# Reading a minibinder's interface with an oyster mushroom protein

Our target is a DUF5648 domain-containing protein from the oyster mushroom, Pleurotus ostreatus, and the sequence may cover just one domain. The site we examine combines helices, strands and loops.

Target sequence: MRLTYYAVVCLLYSVGVHCLPAAPEATNVTETGRAPKPCPWPQQSVPLLRGYSPSVHDHFYTTDGYEMYEATTSAGYFNKGAAGRVFKTQVGDTGPLYRLWGEQDSDHFYTTSGDLRDVMIKRLGYTDEGVAGYVFLKQYCGSVPLYRLYNHKLSDNFYTTDIREYDEYIRYRGYVDQGKAAFVLI

Starting minibinder, 64 residues: MMTQKKALILFKIIFNGPDPDFSDEEKAILLQEKIKKLPDPSDEIFEKLKGMSFEEQKKFVESQ

In silico complex, binder last:
Amino acid sequence: MRLTYYAVVCLLYSVGVHCLPAAPEATNVTETGRAPKPCPWPQQSVPLLRGYSPSVHDHFYTTDGYEMYEATTSAGYFNKGAAGRVFKTQVGDTGPLYRLWGEQDSDHFYTTSGDLRDVMIKRLGYTDEGVAGYVFLKQYCGSVPLYRLYNHKLSDNFYTTDIREYDEYIRYRGYVDQGKAAFVLI
Amino acid sequence: MMTQKKALILFKIIFNGPDPDFSDEEKAILLQEKIKKLPDPSDEIFEKLKGMSFEEQKKFVESQ
Repeated sequence: MRLTYYAVVCLLYSVGVHCLPAAPEATNVTETGRAPKPCPWPQQSVPLLRGYSPSVHDHFYTTDGYEMYEATTSAGYFNKGAAGRVFKTQVGDTGPLYRLWGEQDSDHFYTTSGDLRDVMIKRLGYTDEGVAGYVFLKQYCGSVPLYRLYNHKLSDNFYTTDIREYDEYIRYRGYVDQGKAAFVLI
Repeated sequence: MMTQKKALILFKIIFNGPDPDFSDEEKAILLQEKIKKLPDPSDEIFEKLKGMSFEEQKKFVESQ
């Protein structure tokens, strides 16, 4: 029910501020959502490696083992294993997971939305760091949610598929649930 | 002129609060509209906002 989300946002955020007309519902039927393509073979997937810097409070993610090596040896990151498995190229019904760097907050941000990526680069001073990997945009092919959590004190985006991490970070580490950023394999 | 830092504060209020579950596409639309509508704070107001907690920043924006 897309009609309601603008109304809810207006009520939550904007007492006395003019609300824009509701965006059209997802009735933009130019989306050609036929049956999904055959699932790519899981063996084509690679680990999405995760690093963490305690000095700048940043989690970053890459499929490039050399990039992770450089981060751990030269930039003060610790290797925190894999957050899931993704593809290095577009296969099946996967799309790009863009990686953005925000220098003001020393924080990496990940999104599958090209429109959000463009706004963040053009208006918010984020640096485009390319495609971190190819991911599912809906829960297809045995994929699971990659949750985004955010800590306002640390200005850190944290991504996890692990429900125990999800619960621990929300309950004990001051992170707030920001929904599902993507869908990835395990 | 809105500075990059002021725009970043507004983005954090909109995107990183306990918001309804919006897609990133919908958040991009909302962000562009809020940037257009909300006035740039003065440097004094901006420094106050930087010192506020997230909940205080949210209340401030909502009162505008």

Nothing here is assayed: every structure and every effect on binding is a model's prediction. All mutations are in the binder, and each design is built from and compared with the best so far, the incumbent. The first incumbent is the starting sequence, which the model cannot reliably place on the target.

## Design 1: isoleucine 13 to valine, aspartate 24 to glutamate, glutamate 25 to asparagine, lysine 58 to isoleucine

Tell me, do these four helix mutations compromise binding?

Result: Yes, predicted binding is compromised. Neither sequence settles into a dependable pose, so no contact can explain why.

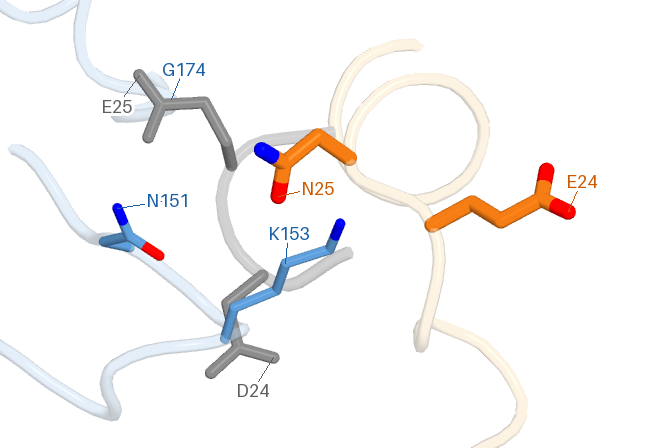
Aspartate 24 to glutamate and glutamate 25 to asparagine are overlaid near target Asn151, Lys153 and Gly174, with old side chains gray, new ones orange and target residues blue. These views use one predicted model apiece and draw its polar contacts as dashes; the discussion ignores those that don't recur across predictions.

## Design 2: alanine 7 to asparagine, lysine 12 to arginine, aspartate 24 to asparagine, glutamate 33 to glutamine

Should we worry that this set, which removes two negative charges from helix 2, might wreck binding?

Result: Yes, binding is predicted to worsen. The binder's placement remains uncertain, and so does the cause.

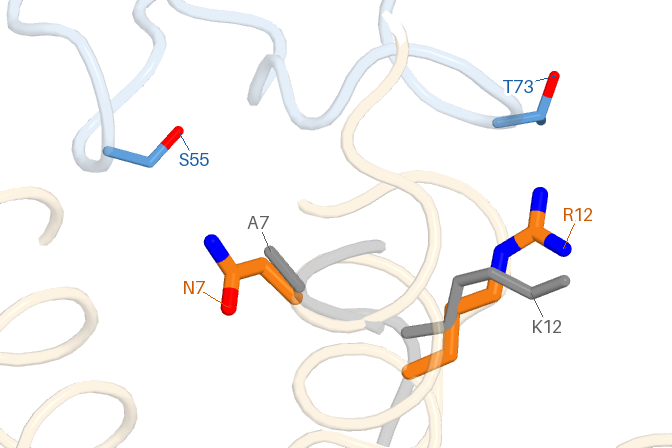
Lysine 12 to arginine and alanine 7 to asparagine, overlaid near target Ser55 and Thr73.

## Design 3: glutamine 4 to glutamate, leucine 8 to lysine, isoleucine 35 to phenylalanine

With two new charges in helix 1 and a ring in helix 2, where does this variant land relative to the incumbent?

Result: Below it, in the prediction. These side chains have no reliable target partners before or after.

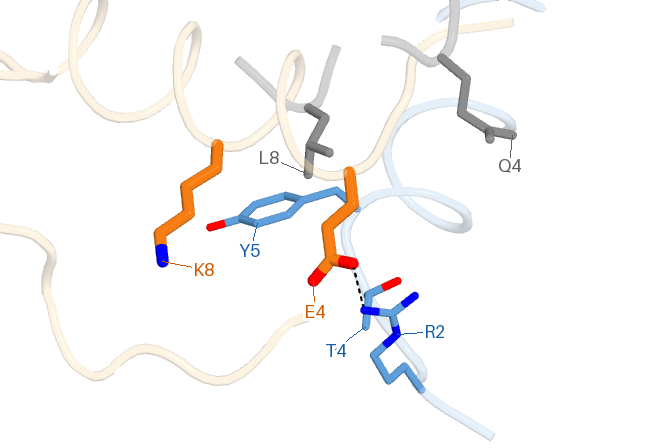
Glutamine 4 to glutamate and leucine 8 to lysine, overlaid near target Arg2, Thr4 and Tyr5.

## Design 4: lysine 5 to glutamate, serine 23 to leucine, glutamate 25 to glutamine, valine 61 to leucine

Would someone kindly tell me whether these mutations improve affinity?

Result: No, predicted affinity drops. Reversing a charge in helix 1 and adding a greasy loop residue, along with the other changes, yields no convincing interface.

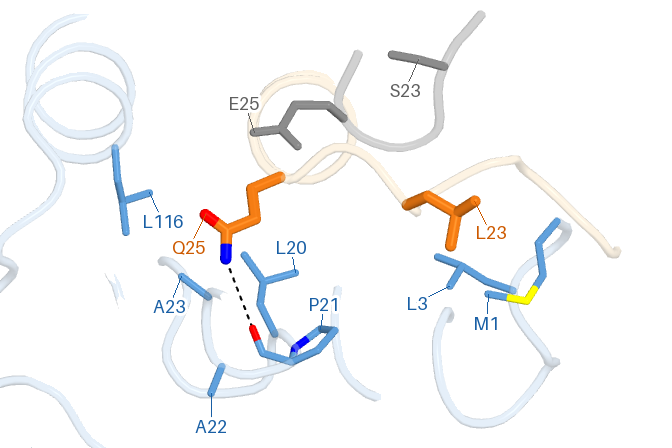
Glutamate 25 to glutamine and serine 23 to leucine, overlaid near target Met1, Leu3, Leu20 and Leu116.

## Design 5: aspartate 19 to glutamate, lysine 27 to alanine, isoleucine 29 to valine, lysine 58 to arginine

Tell me whether this mostly conservative set compromises binding.

Result: It does, by the model's estimate. With the pose still unresolved, we cannot say why.

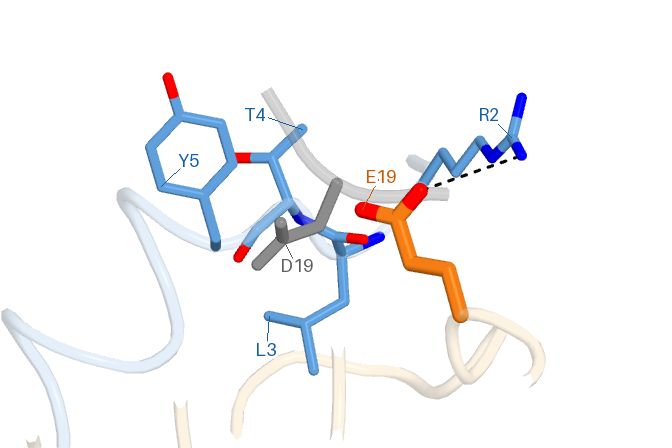
Aspartate 19 to glutamate, overlaid near target Arg2, Leu3, Thr4 and Tyr5.

## Design 6: asparagine 16 to tyrosine, phenylalanine 22 to tyrosine, glutamate 25 to asparagine

Might this trio wreck binding?

Result: Binding is predicted to worsen. Tyrosine offers a ring and a hydroxyl, but neither the one in helix 1 nor the one in the loop finds a dependable partner.

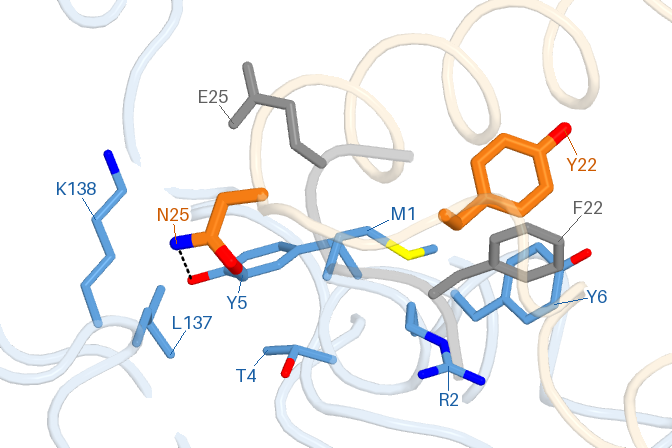
Glutamate 25 to asparagine and phenylalanine 22 to tyrosine, overlaid near target Tyr5, Tyr6, Leu137 and Lys138.

## Design 7: asparagine 16 to tyrosine, glycine 17 to serine, proline 20 to lysine, glutamate 25 to aspartate

Where does this variant stand against the incumbent?

Result: Far above it in the prediction, and a well-defined pose appears. Binder Tyr16 nestles among target Phe109, Tyr150, Asn157 and Gln178, hydrogen bonding to Asn157 and, through a backbone interaction, to Gln178. A ring with a polar tip suits this mixed aromatic and amide surface.

Binder Ser17 grazes target Gln178, and Lys20 brushes target Asp177 and Gly179. In helix 2, Asp25 hydrogen bonds to target Ser113, though it sits near the like-charged Asp115. Design 6 also has Tyr16, so that mutation is no guarantee, and the credit belongs to the combination. All four carry forward in the new incumbent.

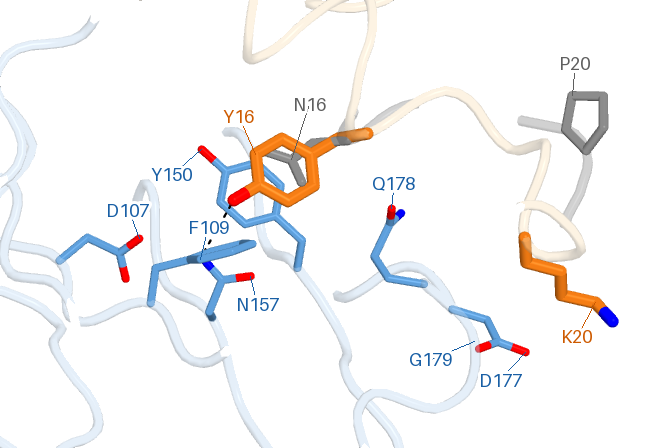
Asparagine 16 to tyrosine and proline 20 to lysine, with target Phe109, Tyr150, Asn157, Asp177 and Gln178.

## Design 8: leucine 8 to glutamate, tyrosine 16 to phenylalanine, alanine 28 to serine

Could you tell me whether these three improve affinity?

Result: No, computed affinity drops. Phe16 keeps the ring's packing but, lacking a hydroxyl, loses the hydrogen bond to target Asn157. Ser28 still touches target Leu116 but lets go of Asp115. Glu8 retains leucine's contact with target Gln104 and adds Tyr126, while binder Lys27 comes near another positive charge, target Arg148. The lost bond is a plausible cost, though it is not tested alone.

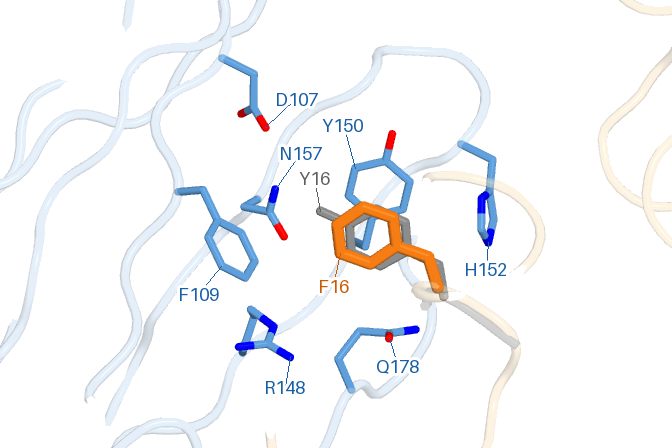
Tyrosine 16 to phenylalanine, with target Phe109, Tyr150, His152, Asn157 and Gln178.

## Design 9: glutamine 4 to glutamate, leucine 8 to lysine, isoleucine 35 to phenylalanine

Tell me if these mutations compromise the incumbent's binding.

Result: They don't; they are predicted to strengthen it. Where Leu8 rested against target Gln104, Lys8 forms a salt bridge with Asp105 and both lies against and hydrogen bonds to Tyr126. Ile35 only skimmed target Arg123, whereas the broader Phe35 covers Arg123 and Leu124. Glu4 keeps target Leu124 but loses Gly125.

Elsewhere, binder Lys27 gains a hydrogen bond to target Gln178, while Tyr16 gives up its packing with Phe109 and Asn157 and its backbone bond to Gln178. These are the very mutations of design 3, so their value apparently depends on a binder already positioned to use them. All three join the incumbent.

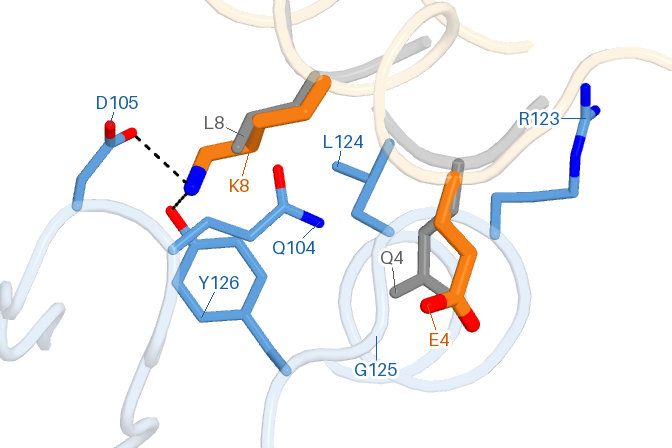
Leucine 8 to lysine and glutamine 4 to glutamate, with target Gln104, Asp105, Leu124 and Tyr126.

## Design 10: isoleucine 14 to valine, serine 17 to glycine, aspartate 19 to asparagine

Should we be nervous about these changes to helix 1 and the loop?

Result: Yes, binding is predicted to worsen. None of the three touches the target consistently, before or after, so any effect is presumably indirect; glycine, for instance, can loosen a helix. Binder Lys27 loses its bond to target Gln178 and Phe35 leaves Leu124, although Lys20 gains a salt bridge with Asp177 and Tyr16 regains its packing with Asn157.

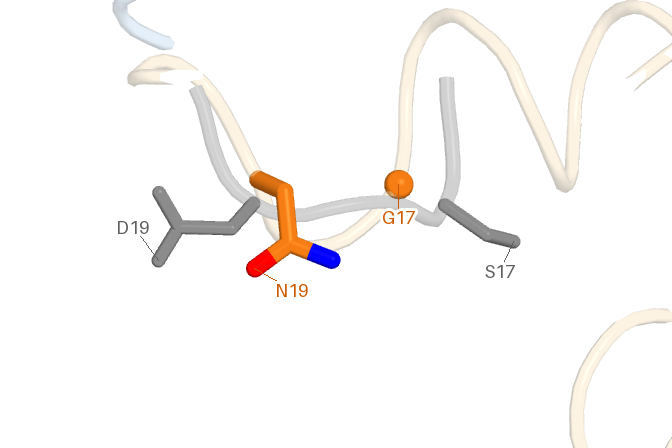
Aspartate 19 to asparagine and serine 17 to glycine, with no target residue close enough to draw.

## Design 11: glutamate 4 to arginine, phenylalanine 15 to valine, serine 17 to glycine, aspartate 25 to asparagine

Where does this one fall relative to the incumbent?

Result: Far below it in the prediction, and the model can no longer place the binder. In the incumbent, Phe15 rests on target Phe109 and Leu116, Glu4 meets Leu124 and Asp25 bonds to Ser113. Neutralizing Asp25 should ease repulsion from target Asp115, but any such benefit is hidden in this combination.

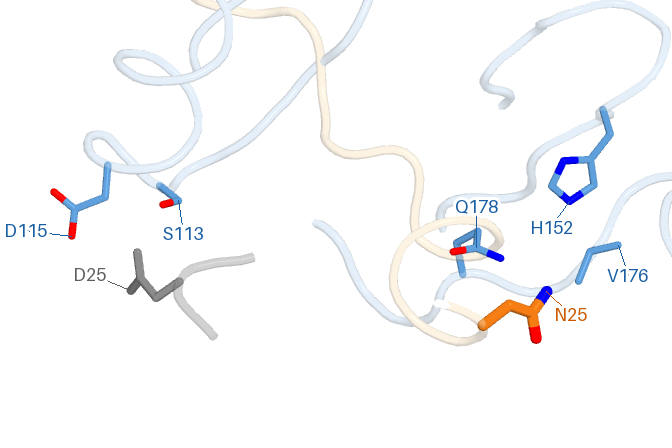
Aspartate 25 to asparagine, overlaid near target Ser113 and Asp115.

## Design 12: phenylalanine 15 to valine, serine 17 to glycine, lysine 34 to methionine

I'd be obliged if someone could say whether this set improves affinity.

Result: No, predicted affinity drops sharply, and the pose shifts. Val15 keeps target Phe109 and gains a backbone hydrogen bond with Arg148, but loses Leu116. Gly17 just grazes target Gln178, and position 34 stays out of steady contact. Among other rearrangements, binder Glu4 leaves target Leu124 and Lys27 loses its bond to Gln178. Valine may be too short to span the hydrophobic patch.

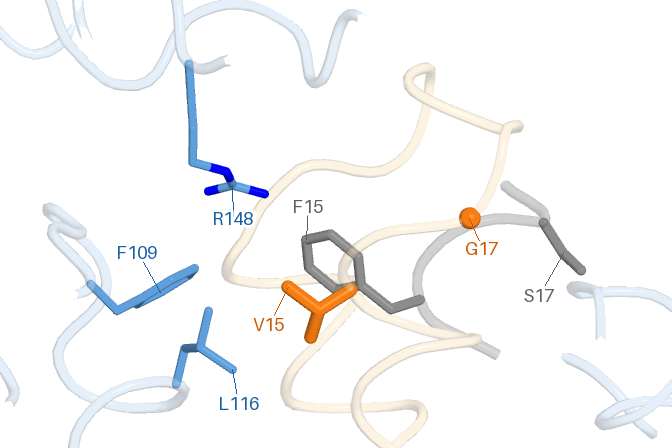
Phenylalanine 15 to valine and serine 17 to glycine, overlaid near target Phe109, Leu116 and Arg148.

## Design 13: phenylalanine 11 to methionine, phenylalanine 15 to leucine, aspartate 24 to serine, aspartate 25 to asparagine

Tell me if replacing two rings and two acids compromises binding.

Result: Yes, severely, in the prediction, and no reliable pose survives. Besides the contacts of Phe15 and Asp25, the incumbent has Phe11 against target Met120 and Leu124. Its Asp24 touches target Leu116, hydrogen bonds to Thr111 and forms a salt bridge with Arg148, which serine cannot do. Lost shape and lost charge could both contribute.

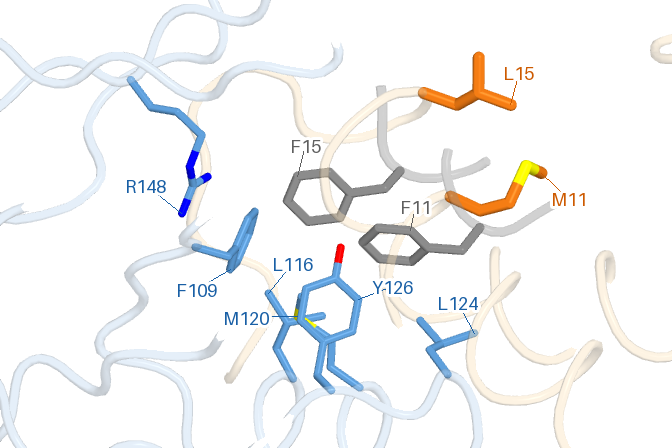
Phenylalanine 11 to methionine and phenylalanine 15 to leucine, overlaid near target Phe109, Leu116, Met120 and Leu124.

## Design 14: phenylalanine 15 to glutamine, leucine 31 to glutamine, glutamine 32 to aspartate

Should we fear that these polar replacements will wreck binding?

Result: Yes, binding is predicted to worsen greatly, and the pose becomes uncertain. All three original residues meet hydrophobic target side chains: Phe15 covers Phe109 and Leu116, Leu31 brushes Leu116, and Gln32 leans on Val119. Burying amides or a charge there means shedding water with little in return, a likely reason for the decline.

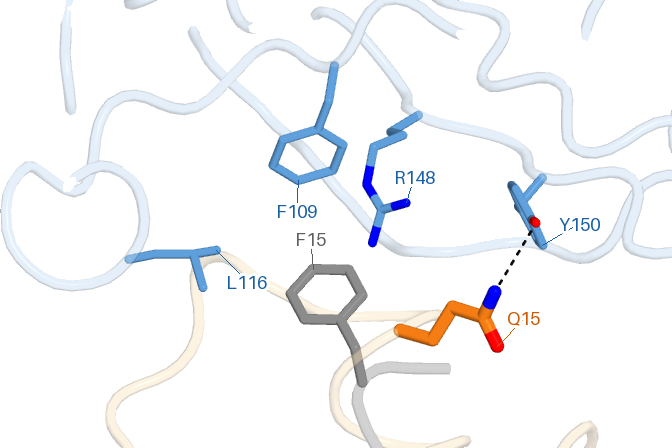
Phenylalanine 15 to glutamine, with target Phe109, Leu116, Arg148 and Tyr150.

## Design 15: phenylalanine 15 to valine, serine 17 to glycine, aspartate 19 to asparagine

Where does this variant land beside the incumbent?

Result: Far below it, as modelled. Val15 again holds target Phe109 but misses Leu116, while positions 17 and 19 make no lasting contact. Binder Tyr16 recovers several contacts, but Lys12 loses its bond to target Ser155, Lys27 its bond to Gln178, and Phe35 its hold on Leu124. Design 10 shares the mutations at 17 and 19 and suffers less, which points toward the loss of Phe15, although that design also alters position 14.

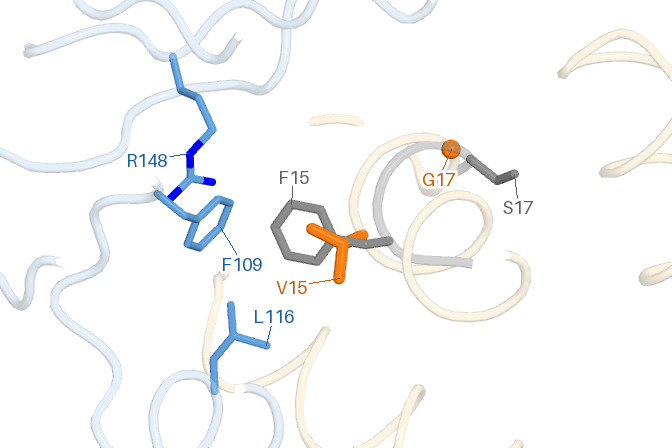
Phenylalanine 15 to valine and serine 17 to glycine, with target Phe109, Leu116 and Arg148.

## Design 16: glutamate 4 to aspartate, lysine 12 to leucine, aspartate 24 to glutamine, phenylalanine 35 to isoleucine

Would you kindly tell me whether these four improve affinity?

Result: No, predicted affinity falls steeply, and the binder has no settled position. The incumbent's Lys12 pairs with target Asp105 and bonds to Ser155, and leucine can do neither. Gln24 lacks the charge for target Arg148, while positions 4 and 35 both shrink beside target Leu124. Removing two salt bridges is a plausible cause, though we cannot divide the blame.

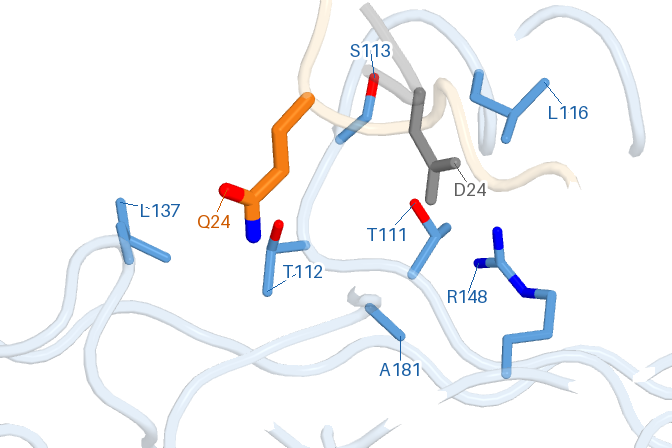
Aspartate 24 to glutamine, overlaid near target Thr111, Leu116 and Arg148.

## Design 17: lysine 12 to glutamate, lysine 20 to tyrosine, aspartate 25 to asparagine, phenylalanine 35 to leucine

Tell me, does this combination compromise binding?

Result: Yes, predicted binding suffers badly, and the pose is again in doubt. In the incumbent's arrangement, Glu12 would face target Asp105, probably turning attraction into repulsion. The design also replaces the lysine lying along target Asp177 and Gln178, the aspartate bonded to Ser113 and the ring over Arg123 and Leu124.

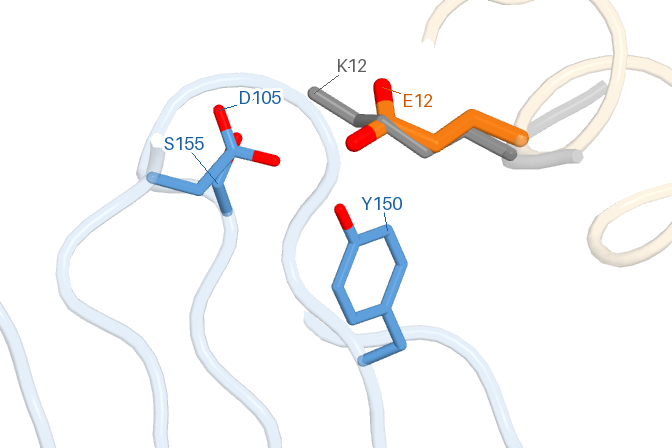
Lysine 12 to glutamate, overlaid near target Asp105, Tyr150 and Ser155.

## The final design

Design 9 is the best overall, combining its three mutations with the four from design 7. Its predicted binding is far better than the start's, and its interface is modelled with confidence.

Final sequence: MMTEKKAKILFKIIFYSPDKDFSDDEKAILLQEKFKKLPDPSDEIFEKLKGMSFEEQKKFVESQ

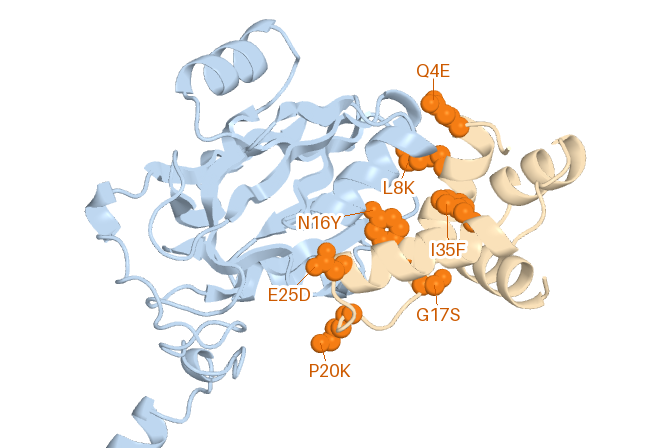
The whole final complex, with the target pale blue, the binder pale orange and the side chains that differ from the start as orange spheres.

## What does this target want from a binder?

The predictions favor aromatic rings along the target's hydrophobic surface: binder Phe15 over Phe109 and Leu116, Phe11 against Met120 and Leu124, and Phe35 against Arg123 and Leu124. Phe15 has the most support, since every design replacing it fares far worse, though always alongside other mutations. At position 16, they favor a tyrosine that meets target Tyr150, His152 and Gln178 and hydrogen bonds to Asn157.

Around these rings, they favor matched charges and polar partners: binder Lys8 and Lys12 for target Asp105, Asp24 for Arg148 and Thr111, and Asp25 for Ser113. Binder Ala28 and Gln32 add packing against target Leu116 and Val119.

The predictions argue against smaller or polar side chains at binder position 15, against removing or reversing the salt-bridging charges, and, more tentatively, against glycine at 17. Because no mutation is tested alone, each preference is an inference from combinations.